Researcher: The target is a PadR family transcriptional regulator from Prauserella, possibly just one domain of it, and the binder is an 87-residue miniprotein.

Target sequence: MEISQLLKGVLDLAVLAVLSEEDGYGYDVLRRLRQAGLDEVGDASVYGTLRRLYKAGLLASYVVASEEGPHRKYYSVNEQGRARLAESAKTWQTFATTMNSLLGDAR

Starting design: EANYGGLSPENFRAVARIFKSLREETEELFRRYGASPALEERIMALVDGYMWEIEDAFEEQPARGFEIGARLYNEAIRKVLEILRAQ

A model of the two together, with the target as the first chain:
């Protein structure tokens, strides 16, 4: 089973976690996910996740002017997004603990 | 779920291909011109702006998404080359 299949259920959580550390634009989020070891995450998946989280009211956005091309769109995690991240992190911790226990028995 | 309200599955796949191509071509140009890490980050921030405009084109004007996207892609690559050649 490839890491990309595991990611389908948790990409929202990963993006919120990255942005909770520091605001970022789309490529910056992609870069930070890959630096954390999620090398197989696709470009459009990250941009689409940012748009979905923004439309769901979990992110705020702001524009930074650029003299070299289009304006840059930055995202920040708002209060609702931080609450979702906290809730999802607890759910993940419970799931991960359960899976680690089960997989340890398979040795 | 990767698909969002403004993009059909077909248009999402088109955007995914365009984004991958734009990033890979830009990264190949970094290798060809020997771009420093700082220059790469500056250029990728520029490319990010074009990626959002391409996605907006497919969402806001889906009948013209490919036409507008191709123009923005070519403009992005021209700007990337302009910056790299000035080094």

How does the binder sit?

Modeller: All the structures and binding effects here come from computation rather than measurement. The binder's second helix supplies most of the interface. Its Asp48 nestles among target Tyr25, Tyr27 and Tyr47, hydrogen bonding to Tyr47 and the backbone of Gly26 and Tyr27. The same helix runs past the target loop bearing Glu68 and Pro70 and forms salt bridges with target Arg51 and Lys55. From the first helix, binder Phe19 rests against target Asp43, Ala44 and Tyr47.

Researcher: Does p.Ala2Ile/p.Met51Phe raise, lower or preserve binding?

Modeller: It is predicted to preserve it, so the starting design remains the running best. Binder position 2, in a loop, has no lasting target contact with either side chain. On the second helix, Phe51 keeps methionine's contact with target Tyr47 and also reaches Asp43, without evident benefit.

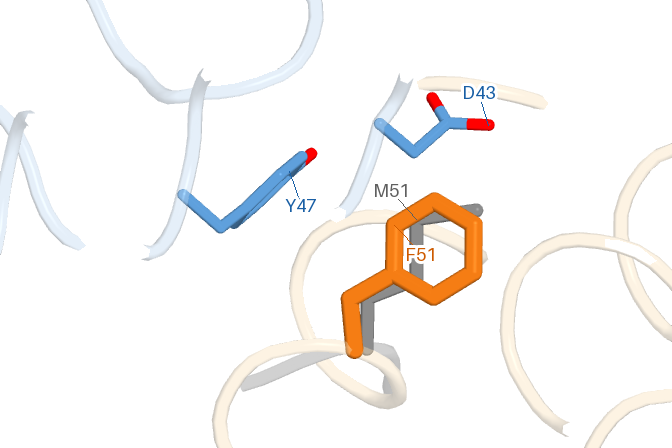
The p.Met51Phe edit beside target Asp43 and Tyr47, with the old side chain gray, the new one orange and target residues blue. Dashes in these pictures mark polar contacts in a single prediction; the text counts only contacts that most of the models share.

Researcher: Does p.Met51Phe alone make the binder stickier?

Modeller: No, it is modelled as about equally sticky and is not kept. The ring again meets target Asp43 and Tyr47. Methionine seems to provide enough hydrophobic cover for that tyrosine already.

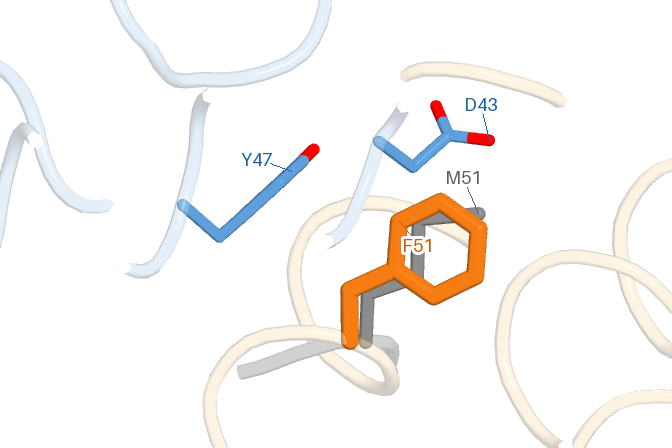
The p.Met51Phe edit with target Asp43 and Tyr47.

Researcher: Would p.Arg42Glu/p.Glu53Ile be a step backward?

Modeller: Yes, predicted binding worsens sharply. Both positions lie on the binder's second helix, where Arg42 pairs with target Glu68 and Glu53 leans on target Pro70. The variant cannot be placed reliably, so its contacts are unknown. A glutamate facing Glu68 could be repelled, but this step does not separate the two edits.

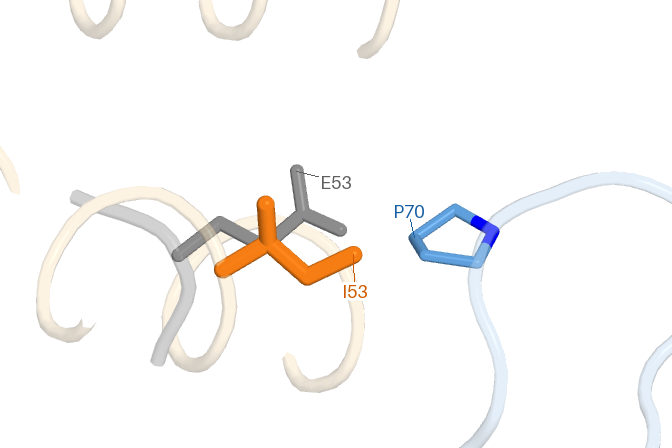
The p.Glu53Ile edit with target Pro70.

Researcher: Would p.Ala45Val be worth keeping?

Modeller: Not especially; computed binding barely changes. Valine on the second helix touches target Tyr25 and Arg72, just as alanine does. Nearby, binder Glu41 picks up contacts with target Tyr25 and Arg31, yet these bring no clear gain, and alanine stays.

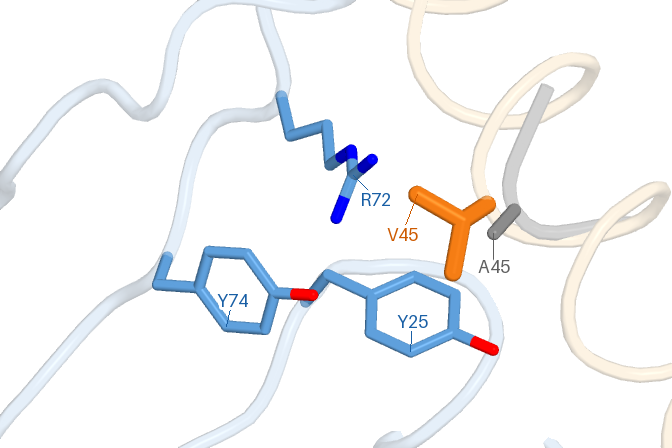
The p.Ala45Val edit with target Tyr25, Arg72 and Tyr74.

Researcher: Does p.Lys20Arg/p.Met51Lys represent an improvement?

Modeller: No, a large predicted regression, with no trustworthy bound arrangement. In the running best, Lys20 on the first helix only grazes target Asp43, while binder Met51 lies against target Tyr47. Lysine to arginine is a conservative change, so I suspect the cost of partly burying a charge at position 51, though neither edit appears alone.

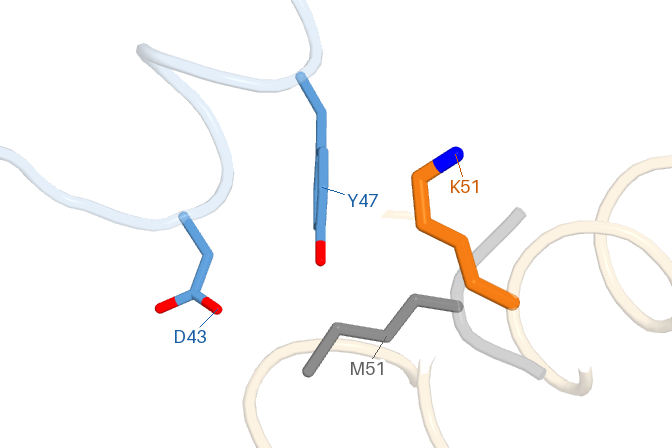
The p.Met51Lys edit with target Asp43 and Tyr47.

Researcher: What does p.Arg42Leu/p.Ala45Leu do to binding: raise, lower or preserve it?

Modeller: It lowers it in the prediction. Binder Leu42 gives up the salt bridge to target Glu68 and finds no steady partner, and binder Leu46 loses touch with Glu68 too. Binder Leu45 adds target Tyr74 to the contacts with Tyr25 and Arg72. The extra packing may fail to repay the lost charge pair, or leucine may itself be too bulky at 45.

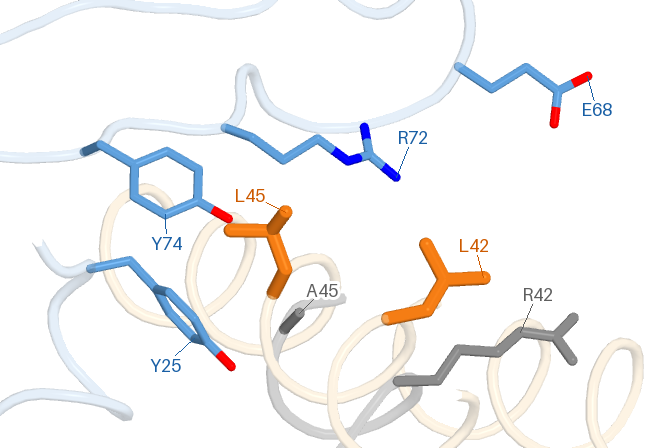
The p.Arg42Leu/p.Ala45Leu edits with target Tyr25, Glu68, Arg72 and Tyr74.

Researcher: Is the binder stickier with p.Arg23Tyr/p.Asp48Thr?

Modeller: No, it is expected to be far less sticky, and its placement becomes uncertain. The edits remove the first helix's salt bridge from Arg23 to target Asp43, along with the carboxylate that binds the backbone of target Gly26 and Tyr27. Aspartate is well suited to accepting hydrogen bonds from backbone amides, and threonine probably cannot copy that. Either loss could contribute.

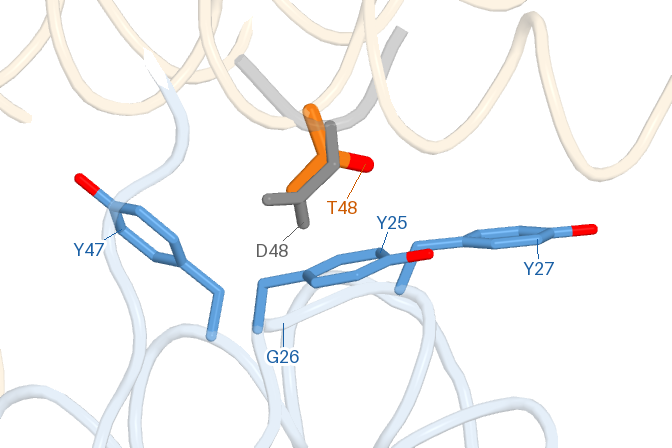
The p.Asp48Thr edit with target Tyr25, Gly26, Tyr27 and Tyr47.

Researcher: Would p.Phe19Val set the binder back?

Modeller: Yes, modelled binding worsens greatly. The binder's phenylalanine spans target Asp43, Ala44 and Tyr47, whereas valine only brushes Asp43 and Ala44. As this is a single edit, the loss belongs to position 19, where a short side chain apparently cannot reach across from the first helix.

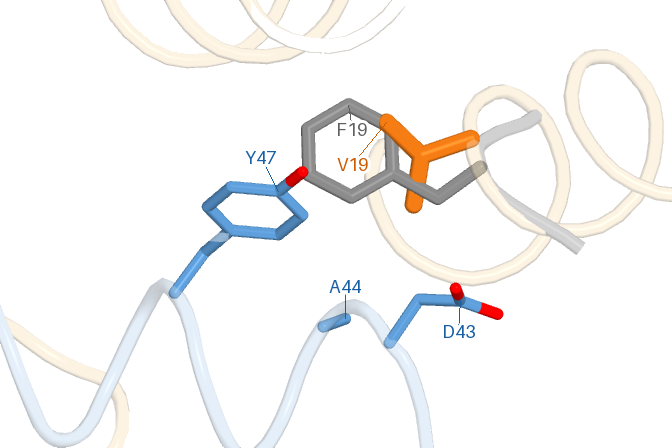
The p.Phe19Val edit with target Asp43, Ala44 and Tyr47.

Researcher: If p.Leu46Trp were adopted, would it be worth keeping?

Modeller: No, predicted binding declines. From the second helix, both leucine and tryptophan lie against target Glu68, so the contacts do not explain the drop. A bulky ring may fit less comfortably beside that target loop.

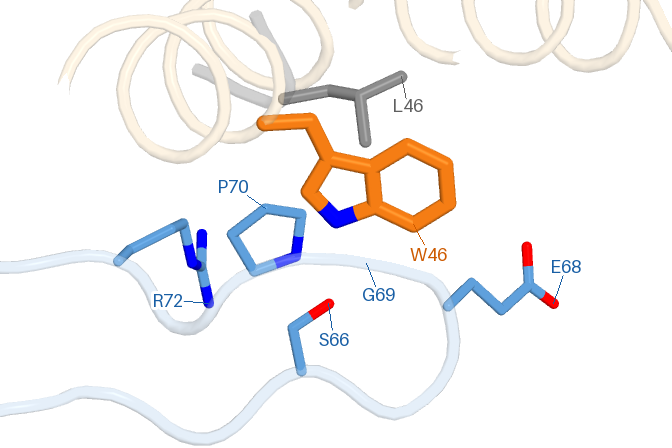
The p.Leu46Trp edit with target Ser66, Glu68, Gly69, Pro70 and Arg72.

Researcher: Is p.Phe12Tyr/p.Trp52Asn an improvement?

Modeller: Yes, a predicted improvement, and both edits enter the running best. On the first helix, Tyr12 keeps the contact with target Ala44 and adds hydrogen bonds to the side chain and backbone of Ser45. On the second, Trp52 presses against target Tyr47, Leu50 and Tyr75, while its replacement only skims Tyr47, Arg51 and Lys73. Binder Glu55 now settles against target Tyr47 and Arg51. The new hydroxyl may help, or removing the large ring may let the helix seat better; this step cannot say which.

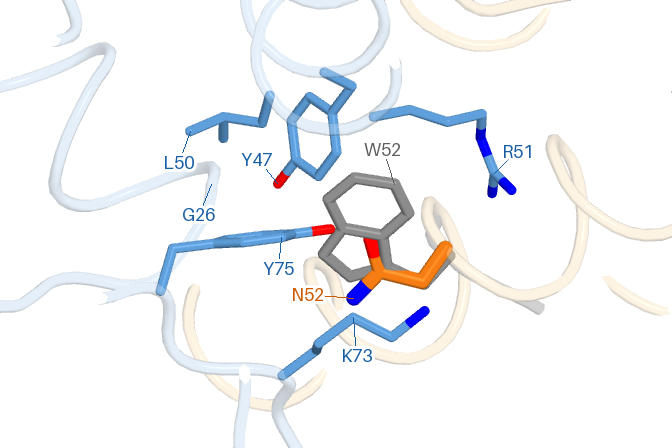
The p.Trp52Asn edit with target Tyr47, Leu50, Arg51, Lys73 and Tyr75.

Researcher: From that running best, does p.Tyr12Gln/p.Asp48Ile raise, lower or preserve binding?

Modeller: It lowers predicted binding drastically, leaving no dependable pose. The binder loses the ring that meets target Ala44, and isoleucine's side chain cannot make the hydrogen bonds that Asp48 forms with target Gly26, Tyr27 and Tyr47. This echoes the earlier loss of binder Asp48, although a second edit clouds each case.

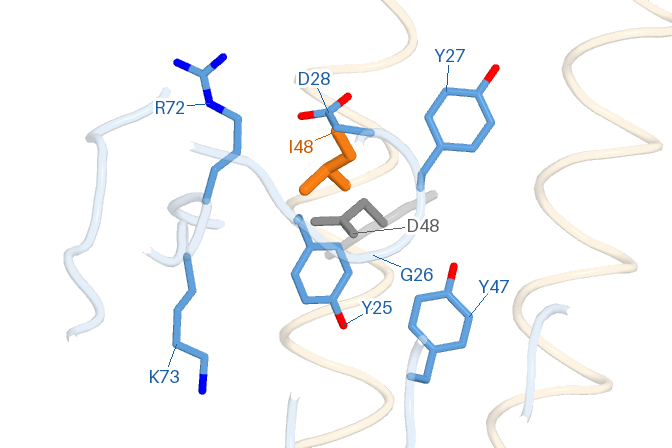
The p.Asp48Ile edit with target residues including Tyr25, Gly26, Tyr27 and Tyr47.

Researcher: Does p.Leu46Phe make it stickier?

Modeller: No, it is computed to be less sticky. Phenylalanine retains leucine's contact with target Glu68. Binder Lys79 gains a hold on that same residue, while binder Glu55 slips off target Tyr47. Together with the tryptophan result, this suggests that aromatic bulk suits position 46 less well than leucine does.

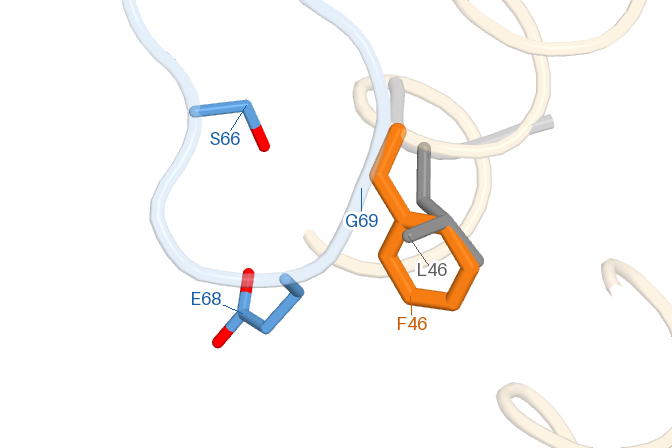
The p.Leu46Phe edit with target Ser66, Glu68 and Gly69.

Researcher: Would p.Glu1Gln/p.Ala2Pro be a step backward?

Modeller: No, the prediction is more like standing still, and the pair is left out. In the binder's opening loop, Glu1 has only a glancing contact with target Arg52, and Ala2 has no steady one. Neither replacement engages the target, which probably explains the indifference.

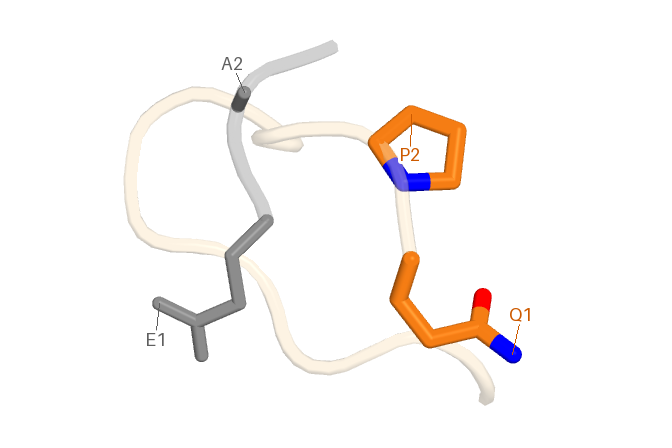
The p.Glu1Gln/p.Ala2Pro edits, with the old binder overlaid on the new pose and no target residue near enough to draw.

Researcher: Is p.Lys79Arg worth adopting?

Modeller: Not especially; expected binding hardly moves. From the binder's third helix, lysine just reaches target Glu68, and arginine hydrogen bonds to its backbone. Such a bond may do little more than replace one with water.

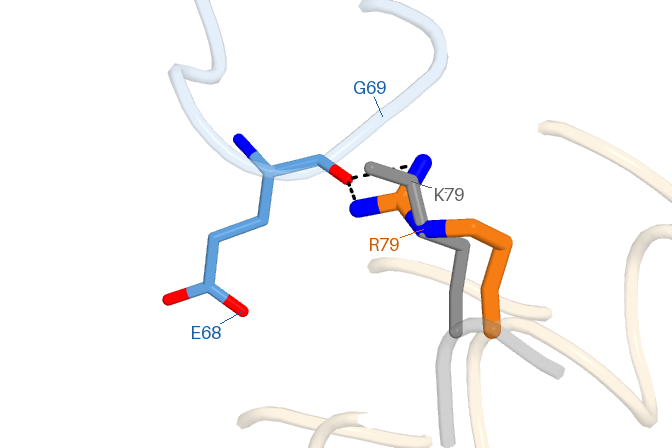
The p.Lys79Arg edit with target Glu68 and Gly69.

Researcher: Does p.Ala2Leu/p.Tyr12Phe improve on the running best?

Modeller: No; modelled binding is neither better nor worse, so the running best stands. Binder position 2 still has no stable partner. Binder Phe12 keeps target Ala44 but loses the hydrogen bonds to Ser45. Those bonds therefore look dispensable, which points toward p.Trp52Asn as the source of the earlier gain, provided Leu2 is not masking a loss.

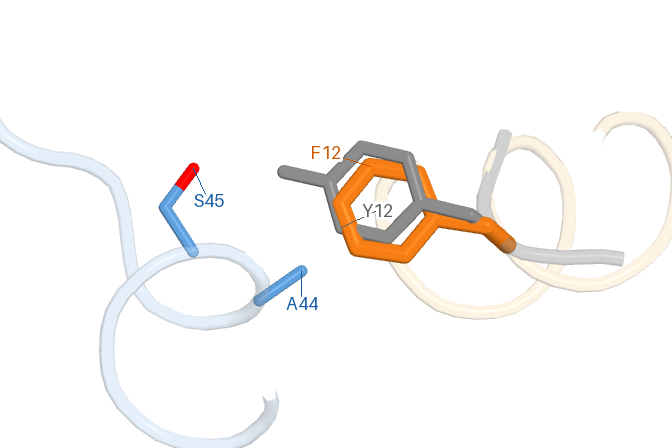
The p.Tyr12Phe edit with target Ala44 and Ser45.

Researcher: Is binding raised, lowered or preserved by p.Ala16Ser/p.Tyr50Lys?

Modeller: It is predicted to fall a long way. Position 16, on the first helix, scarcely meets target Ala44 as either alanine or serine. On the second helix, Tyr50 sits against target Pro70, which lysine hardly reaches. Aromatic rings stack well on proline, so that lost packing is the likelier cause, though serine's weaker preference for helices could contribute.

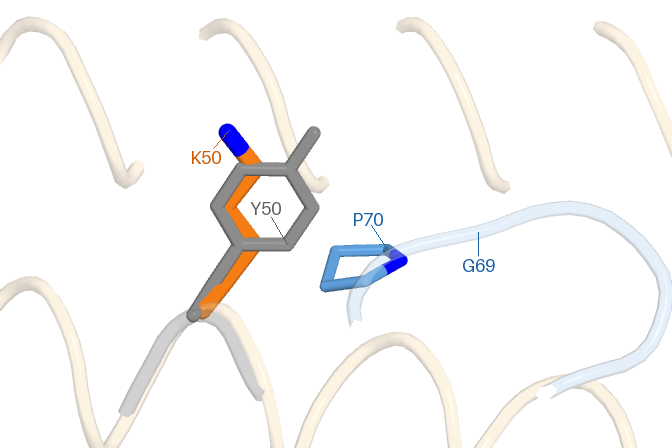
The p.Tyr50Lys edit with target Gly69 and Pro70.

Researcher: Does p.Glu41Asp make the binder stickier?

Modeller: Yes, it is modelled as stickier, and the edit joins the running best. On the second helix, Glu41 forms a salt bridge with target Arg31; the shorter aspartate instead hydrogen bonds to target Tyr27, while binder Arg23 loses contact with that tyrosine. The charge is unchanged, so the benefit plausibly comes from reach and geometry, with a less flexible side chain to hold in place.

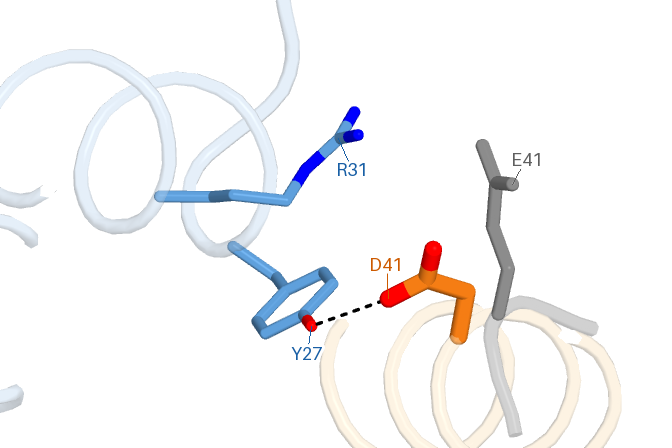
The p.Glu41Asp edit with target Tyr27 and Arg31.

Researcher: With binder Asp41 in place, would p.Lys79Arg be a step backward?

Modeller: No, computed binding stays about level, and lysine is retained. Arginine again turns a faint contact with target Glu68 into a backbone hydrogen bond, and again that makes no clear difference.

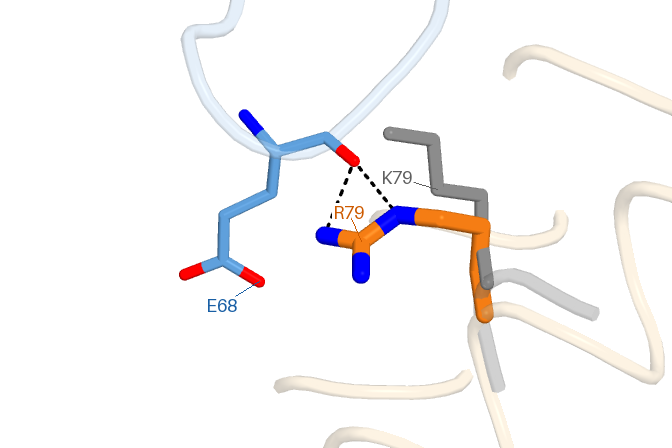
The p.Lys79Arg edit with target Glu68.

Researcher: Would p.Tyr12Asp/p.Gly49Asp be worth keeping?

Modeller: No, predicted binding declines steeply. Binder Asp12 loses the packing against target Ala44 and only grazes Arg51. On the second helix, Gly49 lightly touches target Pro70 and His71, whereas aspartate presses on Pro70 and Arg72 and forms a salt bridge with the latter. Meanwhile, binder Asp48 still touches target Gly26 but loses its hydrogen bond there and its contact with Tyr25, and binder Asn3 loses a backbone hydrogen bond to target Arg52. Filling the glycine's space may disturb its neighbour, though the missing ring at 12 could matter as well.

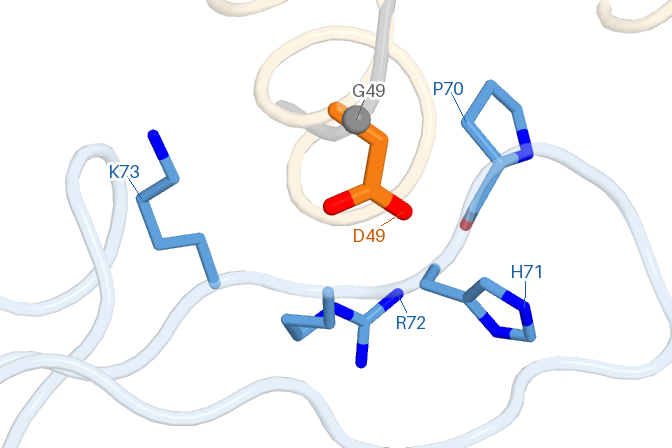
The p.Gly49Asp edit with target Pro70, His71, Arg72 and Lys73.

Researcher: Which design comes out best overall?

Modeller: The one carrying p.Phe12Tyr/p.Glu41Asp/p.Trp52Asn: EANYGGLSPENYRAVARIFKSLREETEELFRRYGASPALEDRIMALVDGYMNEIEDAFEEQPARGFEIGARLYNEAIRKVLEILRAQ

It is predicted to bind far better than the starting design, and its interface is modelled with confidence. Binder Tyr12 still rests on target Ala44, though without the hydrogen bonds to Ser45.

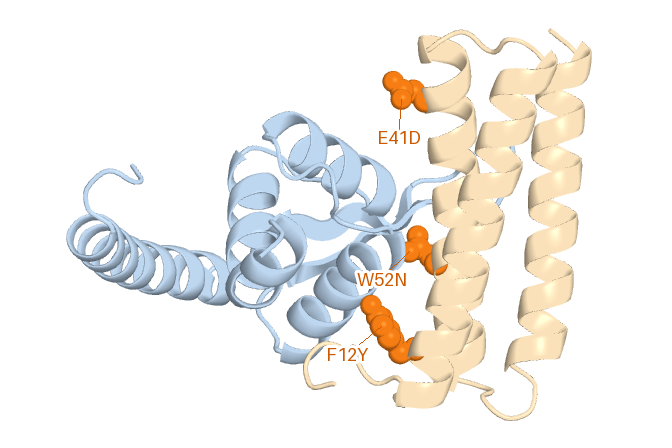
The whole final complex, with the target pale blue, the binder pale orange and side chains that differ from the start as orange spheres.

Researcher: So what does this target want from a binder?

Modeller: The predictions favor an aspartate at binder position 48, hydrogen bonding to target Tyr47 and the backbone of Gly26 and Tyr27, with hydrophobic packing around it. That means phenylalanine at binder 19 against target Asp43, Ala44 and Tyr47, methionine or phenylalanine at 51 against target Tyr47, tyrosine at 50 on target Pro70, and tyrosine or phenylalanine at 12 on target Ala44. Of these, only the need at 19 is isolated by a single edit.

They also favor aspartate over glutamate at binder 41, leucine at 46 and probably a smaller polar residue in place of tryptophan at 52. Complementary charges flank the site: binder Arg23 and Arg42 meet target Asp43 and Glu68, while binder Glu55, Asp56 and Glu59 face the patch formed by target Arg51 and Lys55.

On the binder, the predictions argue against shrinking Phe19 or putting an aromatic ring at 46. Paired edits also caution against replacing Asp48 or Arg42, placing lysine at 50 or 51, or crowding Gly49. Changes at positions 1, 2 and 79 offer little, and an added hydrogen bond or salt bridge does not by itself mean better predicted binding.